# Reshaping a minibinder's interface with a BrnT family toxin

The starting design was a 91-residue minibinder that laid a loop and its second helix against the strands of a bacterial BrnT family toxin. All structures here were modelled, so every effect on binding is a prediction rather than a measurement.

Target sequence: MRIRWHEPKRQQVLSQRQIDVAQLDELFELPYIEDQRNDDPEQYRVIGFAGGRLVSFIIEYREDQFGDFVWVVTAWHATLQEQRAYEREVY

Starting design: MSLEEFKRAVEELAEQIRRGEVLRSVSSGSFSMANHELRRLVERALASGVSIEEVMRAIDEARRRESDEYTRRMFQNFLAKLIEKDRKARQ

Co-folded model of the target and the binder:
Amino acid sequence: MRIRWHEPKRQQVLSQRQIDVAQLDELFELPYIEDQRNDDPEQYRVIGFAGGRLVSFIIEYREDQFGDFVWVVTAWHATLQEQRAYEREVY
Amino acid sequence: MSLEEFKRAVEELAEQIRRGEVLRSVSSGSFSMANHELRRLVERALASGVSIEEVMRAIDEARRRESDEYTRRMFQNFLAKLIEKDRKARQ
């Protein structure tokens, strides 16, 4: 699955939170949980391991001339509530 | 997109899910990429003049034929949300 992002946002998240949103690719290779965060625009929260830590991403599914891709909006280290939700679903 | 093309696309999506070609989380009530793909098909069909009743019936027929538990639950969840949205829009 192709993953894309707004580069200035990637740098902002990296500098402020020490999360590289490009690492979303790792999340999809491991067990992860999800829920729909917003209906318009259609946005999902995915929670899983990336860069050796539990991370929450906001994503959109989009399409271009080459097919489907995932657009990364932002990311943060999983909150305590999000960590509990992950443990409940995965373990 | 005609109704017959919609039905064929829904069956193709179900096959893609069974083949593991659609991103899939461990969340029991969430089907994010599958929901996105089906929503896109529904939007195209409605924009082309297929009625909401025909769309709902086609999805329900696909659900009833589906032997794969994940795919059947995805269709059931999507259909329930679509019925509720349509009911609210008529109020």

The binder's loop, from Leu23 to Ser30, ran alongside target residues Pro31 to Glu34 and paired with the backbone of target Tyr32. Helix 2 then crossed target Tyr44 and Tyr61, on a surface bordered by the acidic Glu34, Glu42, Glu63 and Asp68. Each step edited the template, meaning the best binder so far.

## 1. p.Val26Leu

Val26, in the binder's loop, rested on target Pro31 and shared a backbone hydrogen bond with target Tyr32. With leucine in its place, predicted affinity decreased sharply, and the template was kept. The variant could not be placed reliably on the target. Valine's β-branched side chain may better support the extended backbone needed for this pairing.

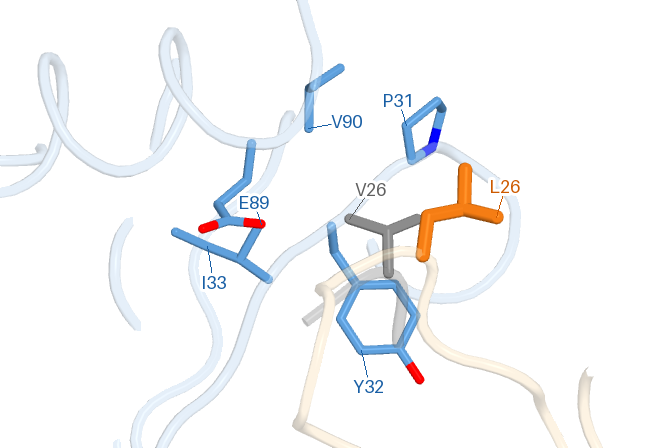
Binder edit p.Val26Leu, with the old side chain gray, the new one orange, and target Pro31, Tyr32, Ile33, Glu89 and Val90 blue. In every panel, a dashed line is a polar contact in that particular model; the text follows the consensus of the predictions, so the two can differ.

## 2. p.Arg39Leu

Leucine replaced Arg39 of binder helix 2, which only grazed target Glu42. The predicted effect was strongly negative, and arginine stayed. No trustworthy binding arrangement emerged. So slight a contact hardly explains the loss, though the positive charge may have mattered at longer range over this acidic surface.

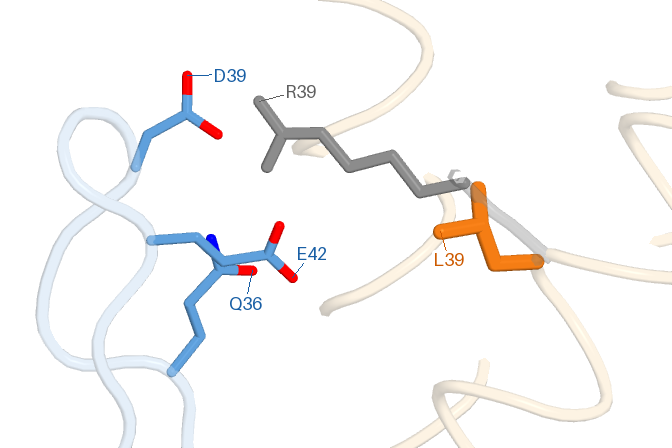
Binder edit p.Arg39Leu near target Gln36, Asp39 and Glu42.

## 3. p.Ser32Met

Binder Ser32, early in helix 2, hydrogen-bonded to target Glu34 and Tyr61 and lay against the rings of Tyr44 and Tyr61. Methionine here was expected to hurt badly and was not retained. The model found no convincing placement, possibly because the longer side chain lacked room under the helix.

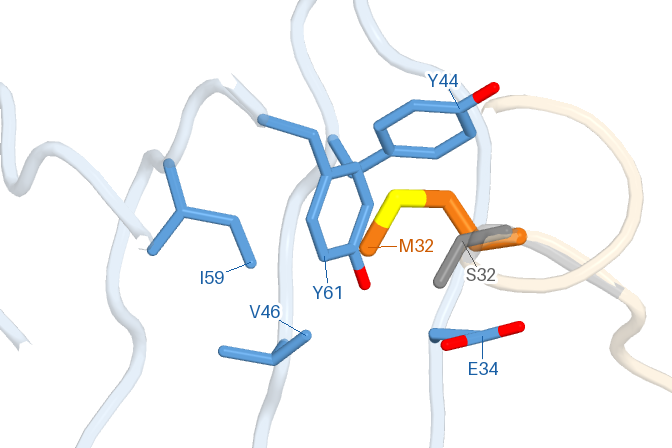
Binder edit p.Ser32Met, laid onto the template's pose, with target Glu34, Tyr44, Val46, Ile59 and Tyr61.

## 4. p.Arg40Gln

Further along the helix, binder Arg40 formed salt bridges with target Glu63 and Asp68. The glutamine variant was far less likely to bind, by the model, and was set aside. Its position on the target was uncertain. Glutamine can hydrogen-bond but has no charge, so the loss of ion pairing was the likely cost.

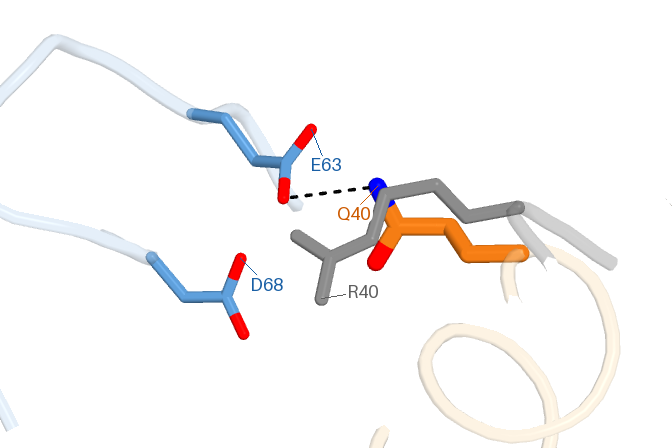
Binder edit p.Arg40Gln beside target Glu63 and Asp68.

## 5. p.Glu37Ile

Isoleucine replaced binder Glu37, a helix 2 residue whose carboxylate sat near that of target Asp68. Predicted affinity increased greatly, and this variant became the template. Ile37 made only glancing contact with target Asp68, which suggests that relief of charge repulsion mattered more than new packing.

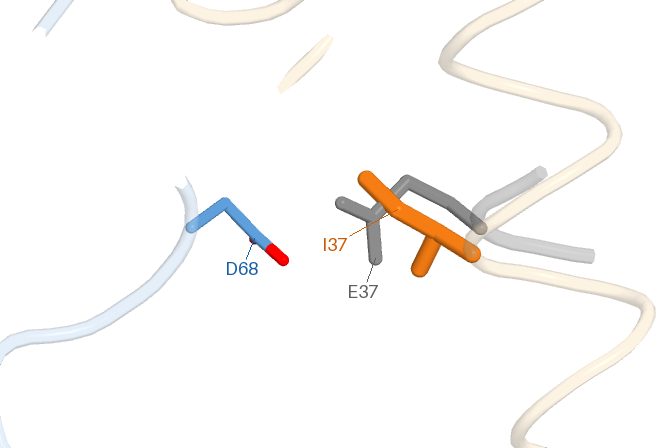
Binder edit p.Glu37Ile beside target Asp68.

## 6. p.Phe31Lys

Phe31, near the start of binder helix 2, just brushed target Glu34. Changing it to lysine had a strongly negative predicted effect, so phenylalanine remained. The lysine lay against target Glu34 and Asp35, but binder Ser27 and Ser30 lost their packing on Glu34, and Ser30 its hydrogen bond too. A complementary charge apparently could not make up for unsettling the neighbouring loop.

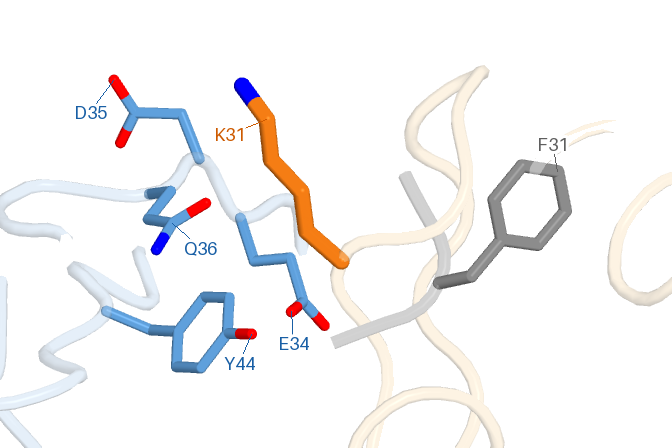
Binder edit p.Phe31Lys with target Glu34, Asp35, Gln36 and Tyr44.

## 7. p.Ser32Gln

This step put glutamine in place of binder Ser32, which still touched target Glu34, Tyr44 and Tyr61. The model rated binding far less likely, and the template stood. Glutamine contacted the same residues and kept the backbone hydrogen bond to target Glu34, but lost serine's side-chain bonds. Binder Ser28 gained a backbone bond to target Glu89, while binder Ser27 stopped packing against target Glu34. As with methionine, bulk was a plausible problem.

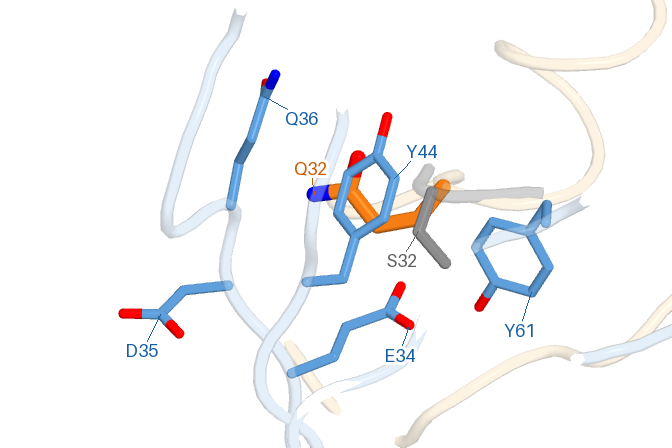
Binder edit p.Ser32Gln among target Glu34, Asp35, Gln36, Tyr44 and Tyr61.

## 8. p.His36Ser

Binder His36, in helix 2, hydrogen-bonded to target Glu42 and the backbone of target Tyr61, and also leaned on that tyrosine. Serine was expected to help, and the edit was carried forward. It preserved these contacts with a smaller side chain. Binder Ile37 now rested on target Asp68, and binder Arg39 bonded to the backbone of target Asp39, although binder Ser32 lost its bond to target Tyr61. The helix may have settled more snugly without the imidazole ring.

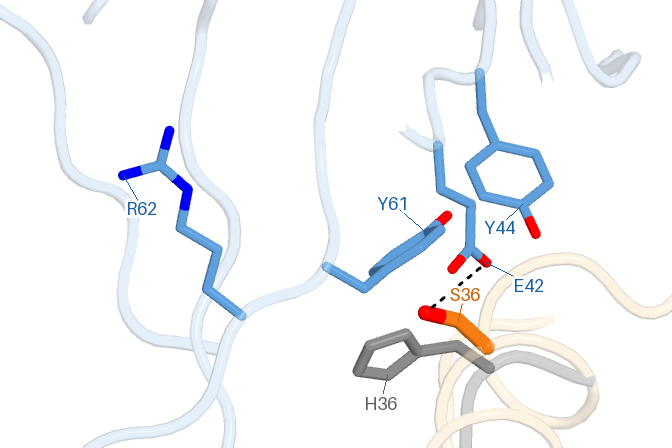
Binder edit p.His36Ser with target Glu42, Tyr44, Tyr61 and Arg62.

## 9. p.Ser32His

In the new template, binder Ser32 hydrogen-bonded to target Glu34 and nestled against Tyr44 and Tyr61. Histidine decreased predicted affinity and was dropped. It touched target Glu34, Asp35 and Tyr44, but the hydrogen bonds to Glu34 from binder positions 25, 30 and 32 disappeared. Accommodating the ring probably disrupted this polar network.

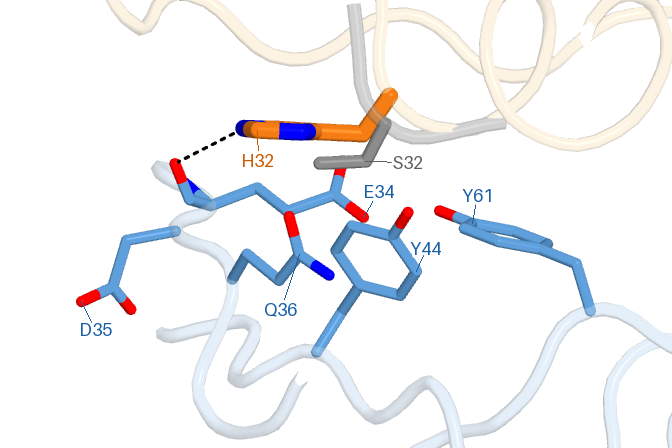
Binder edit p.Ser32His among target Glu34, Asp35, Gln36, Tyr44 and Tyr61.

## 10. p.Ile37Glu

Binder Ile37, lying against target Asp68, was returned to glutamate. The predicted effect was large and negative, so isoleucine was retained. The complex could no longer be modelled with confidence. This mirrored step 5 and supported the inference that an acid here repels target Asp68.

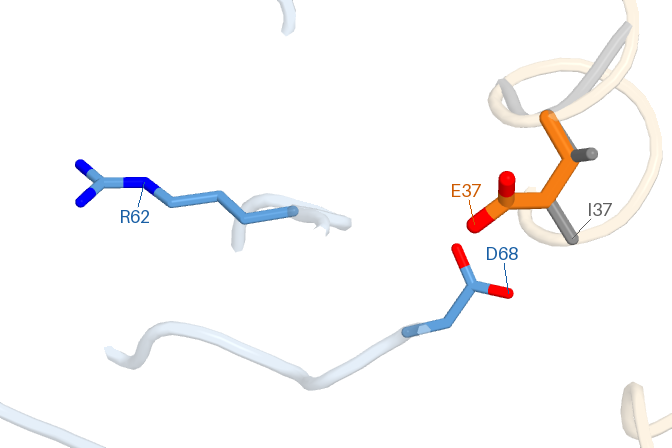
Binder edit p.Ile37Glu, laid onto the template's pose, with target Arg62 and Asp68.

## 11. p.Ser32Gly

Glycine removed the side chain of binder Ser32, which bonded to target Glu34 and contacted Tyr44 and Tyr61. By the model, this variant was more likely to bind, and it became the template. Gly32 kept only the backbone bond to target Glu34. Elsewhere, binder Asn35 gained hydrogen bonds to target Glu42 and Tyr44, and binder Ser27 to target Glu89, while binder Ser25 lost its bond to target Glu34. Glycine usually costs helix stability, but here it seemed to let its neighbours reach the target.

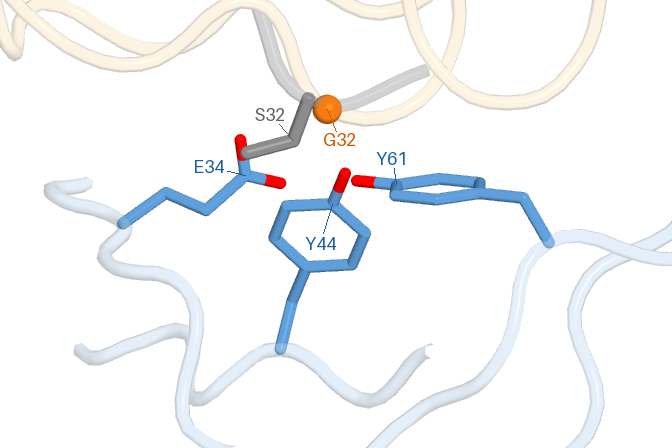
Binder edit p.Ser32Gly with target Glu34, Tyr44 and Tyr61.

## 12. p.Asn35Ser

Binder Asn35, which now bridged target Glu42 and Tyr44 from helix 2, was shortened to serine. Predicted affinity was essentially unchanged, and the template kept asparagine. Serine bonded only to target Tyr44, suggesting that this position's bond to Glu42 was dispensable.

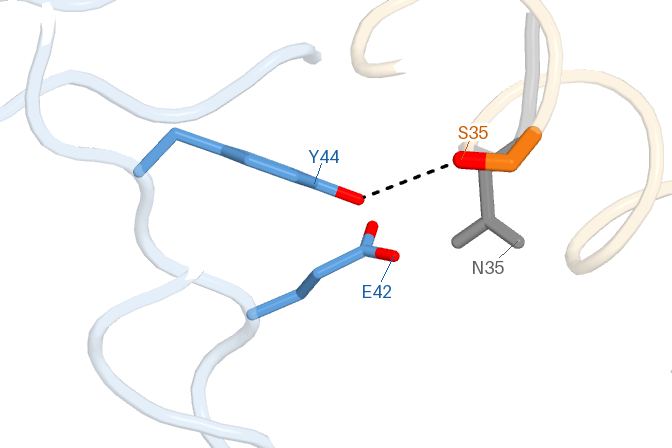
Binder edit p.Asn35Ser beside target Glu42 and Tyr44.

## 13. p.Gly32Met

Methionine replaced binder Gly32, whose sole contact was its backbone bond to target Glu34. The edit was expected to hurt severely, and glycine stayed. Methionine kept that bond and packed against target Glu34, Tyr44 and Ile59, but the bonds that binder Ser27 and Asn35 had gained in step 11 vanished. The side chain probably acted as a wedge, making contacts at its neighbours' expense.

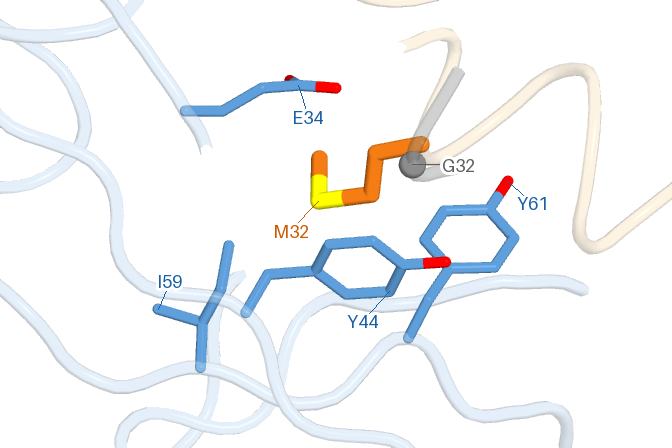
Binder edit p.Gly32Met with target Glu34, Tyr44, Ile59 and Tyr61.

## 14. p.Ser30Glu

Ser30, in the binder's loop, touched and hydrogen-bonded to target Glu34. Glutamate made little predicted difference and was not adopted. It lay against target Asp35 instead, and the backbone bond from binder Gly32 switched from target Glu34 to Tyr44. The loop may have had enough freedom to accommodate an acid.

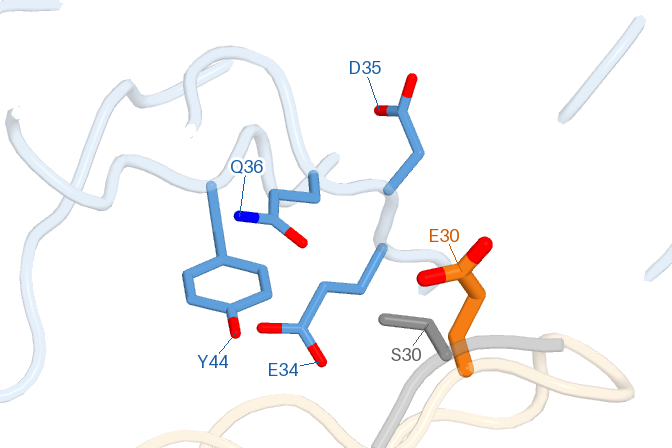
Binder edit p.Ser30Glu near target Glu34, Asp35, Gln36 and Tyr44.

## 15. p.Ser30Pro

The same binder serine, with its bond to target Glu34, was next changed to proline. The predicted effect was about neutral, leaving the template as it was. Proline contacted target Glu34, Asp35, Gln36 and Tyr44, and binder Val26 reached target Val90. Broader packing may have offset the missing hydrogen bond, or that bond may have contributed little.

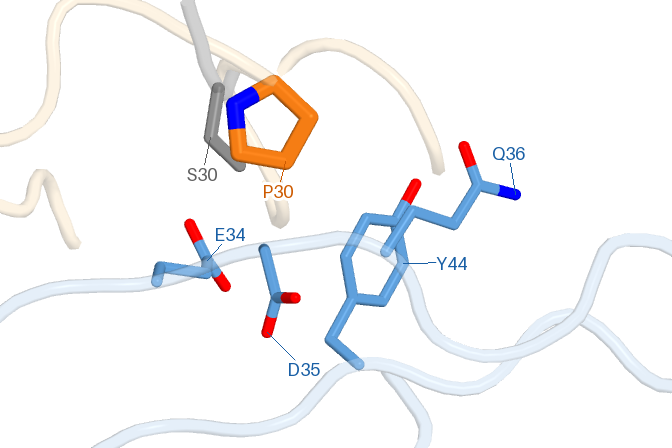
Binder edit p.Ser30Pro near target Glu34, Asp35, Gln36 and Tyr44.

## 16. p.Ser36Asp

Aspartate replaced binder Ser36, which hydrogen-bonded to target Glu42 and the backbone of target Tyr61. Predicted affinity decreased steeply, and the edit was discarded. Aspartate still touched the tyrosine but made neither bond, and its charge sat close to target Glu42. Binder Arg39 and Arg40 also lost their bonds to the target's backbone. Repulsion likely disturbed this whole stretch of helix.

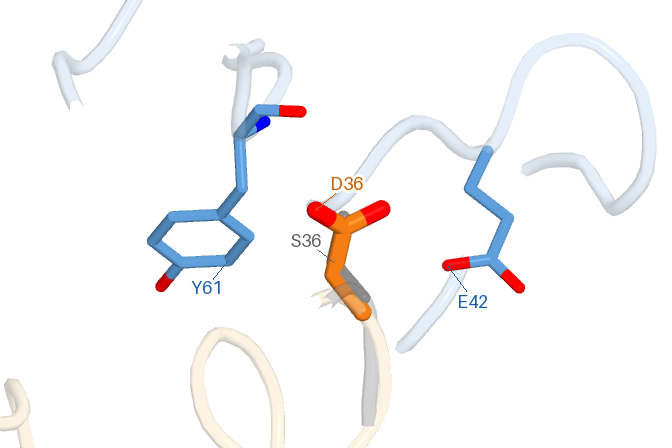
Binder edit p.Ser36Asp beside target Glu42 and Tyr61.

## 17. p.Arg24Tyr

Binder Arg24, in the loop, held target Tyr32 through a backbone hydrogen bond. Tyrosine at this position was expected to hurt, so arginine was kept. The bond survived, but neighbouring Ser25 lost its own backbone bond to target Tyr32. Binder Gly32 gained a backbone bond to target Tyr44, and binder Lys85 a salt bridge to target Asp39. These mixed changes do not clearly explain the result, though looser loop pairing or lost positive charge may have contributed.

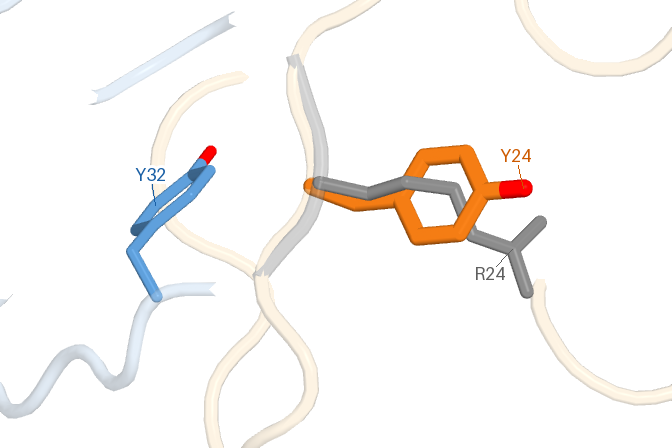
Binder edit p.Arg24Tyr beside target Tyr32.

## The final design and what the target wants

The best design was the template from step 11, which carried p.Glu37Ile, p.His36Ser and p.Ser32Gly. Its interface was modelled with confidence, and it was predicted to be far more likely to bind than the start.

Final design: MSLEEFKRAVEELAEQIRRGEVLRSVSSGSFGMANSILRRLVERALASGVSIEEVMRAIDEARRRESDEYTRRMFQNFLAKLIEKDRKARQ

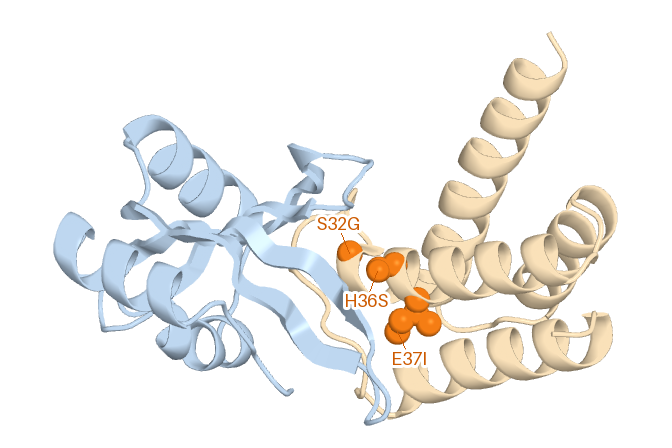
The final complex, with the target pale blue, the binder pale orange and the side chains that differ from the start as orange spheres.

The predictions favored a binder loop paired with the backbone of target Tyr32, with valine rather than leucine at position 26 and arginine rather than tyrosine at 24. In helix 2 they favored small residues facing the target: glycine at 32, where everything tried that was larger than serine fared worse, and serine at 36. They also preferred phenylalanine to lysine at 31, uncharged isoleucine at 37, and arginines at 39 and 40, which in the final model paired with target Asp39, Glu42, Glu63 and Asp68.

Binder positions 30 and 35 tolerated the substitutions tried. The main things to avoid, by the model, were bulk at 32, acids at 36 or 37, and removal of either arginine at 39 or 40. Overall, the predictions favored a close-fitting helix whose charges complemented this acidic surface.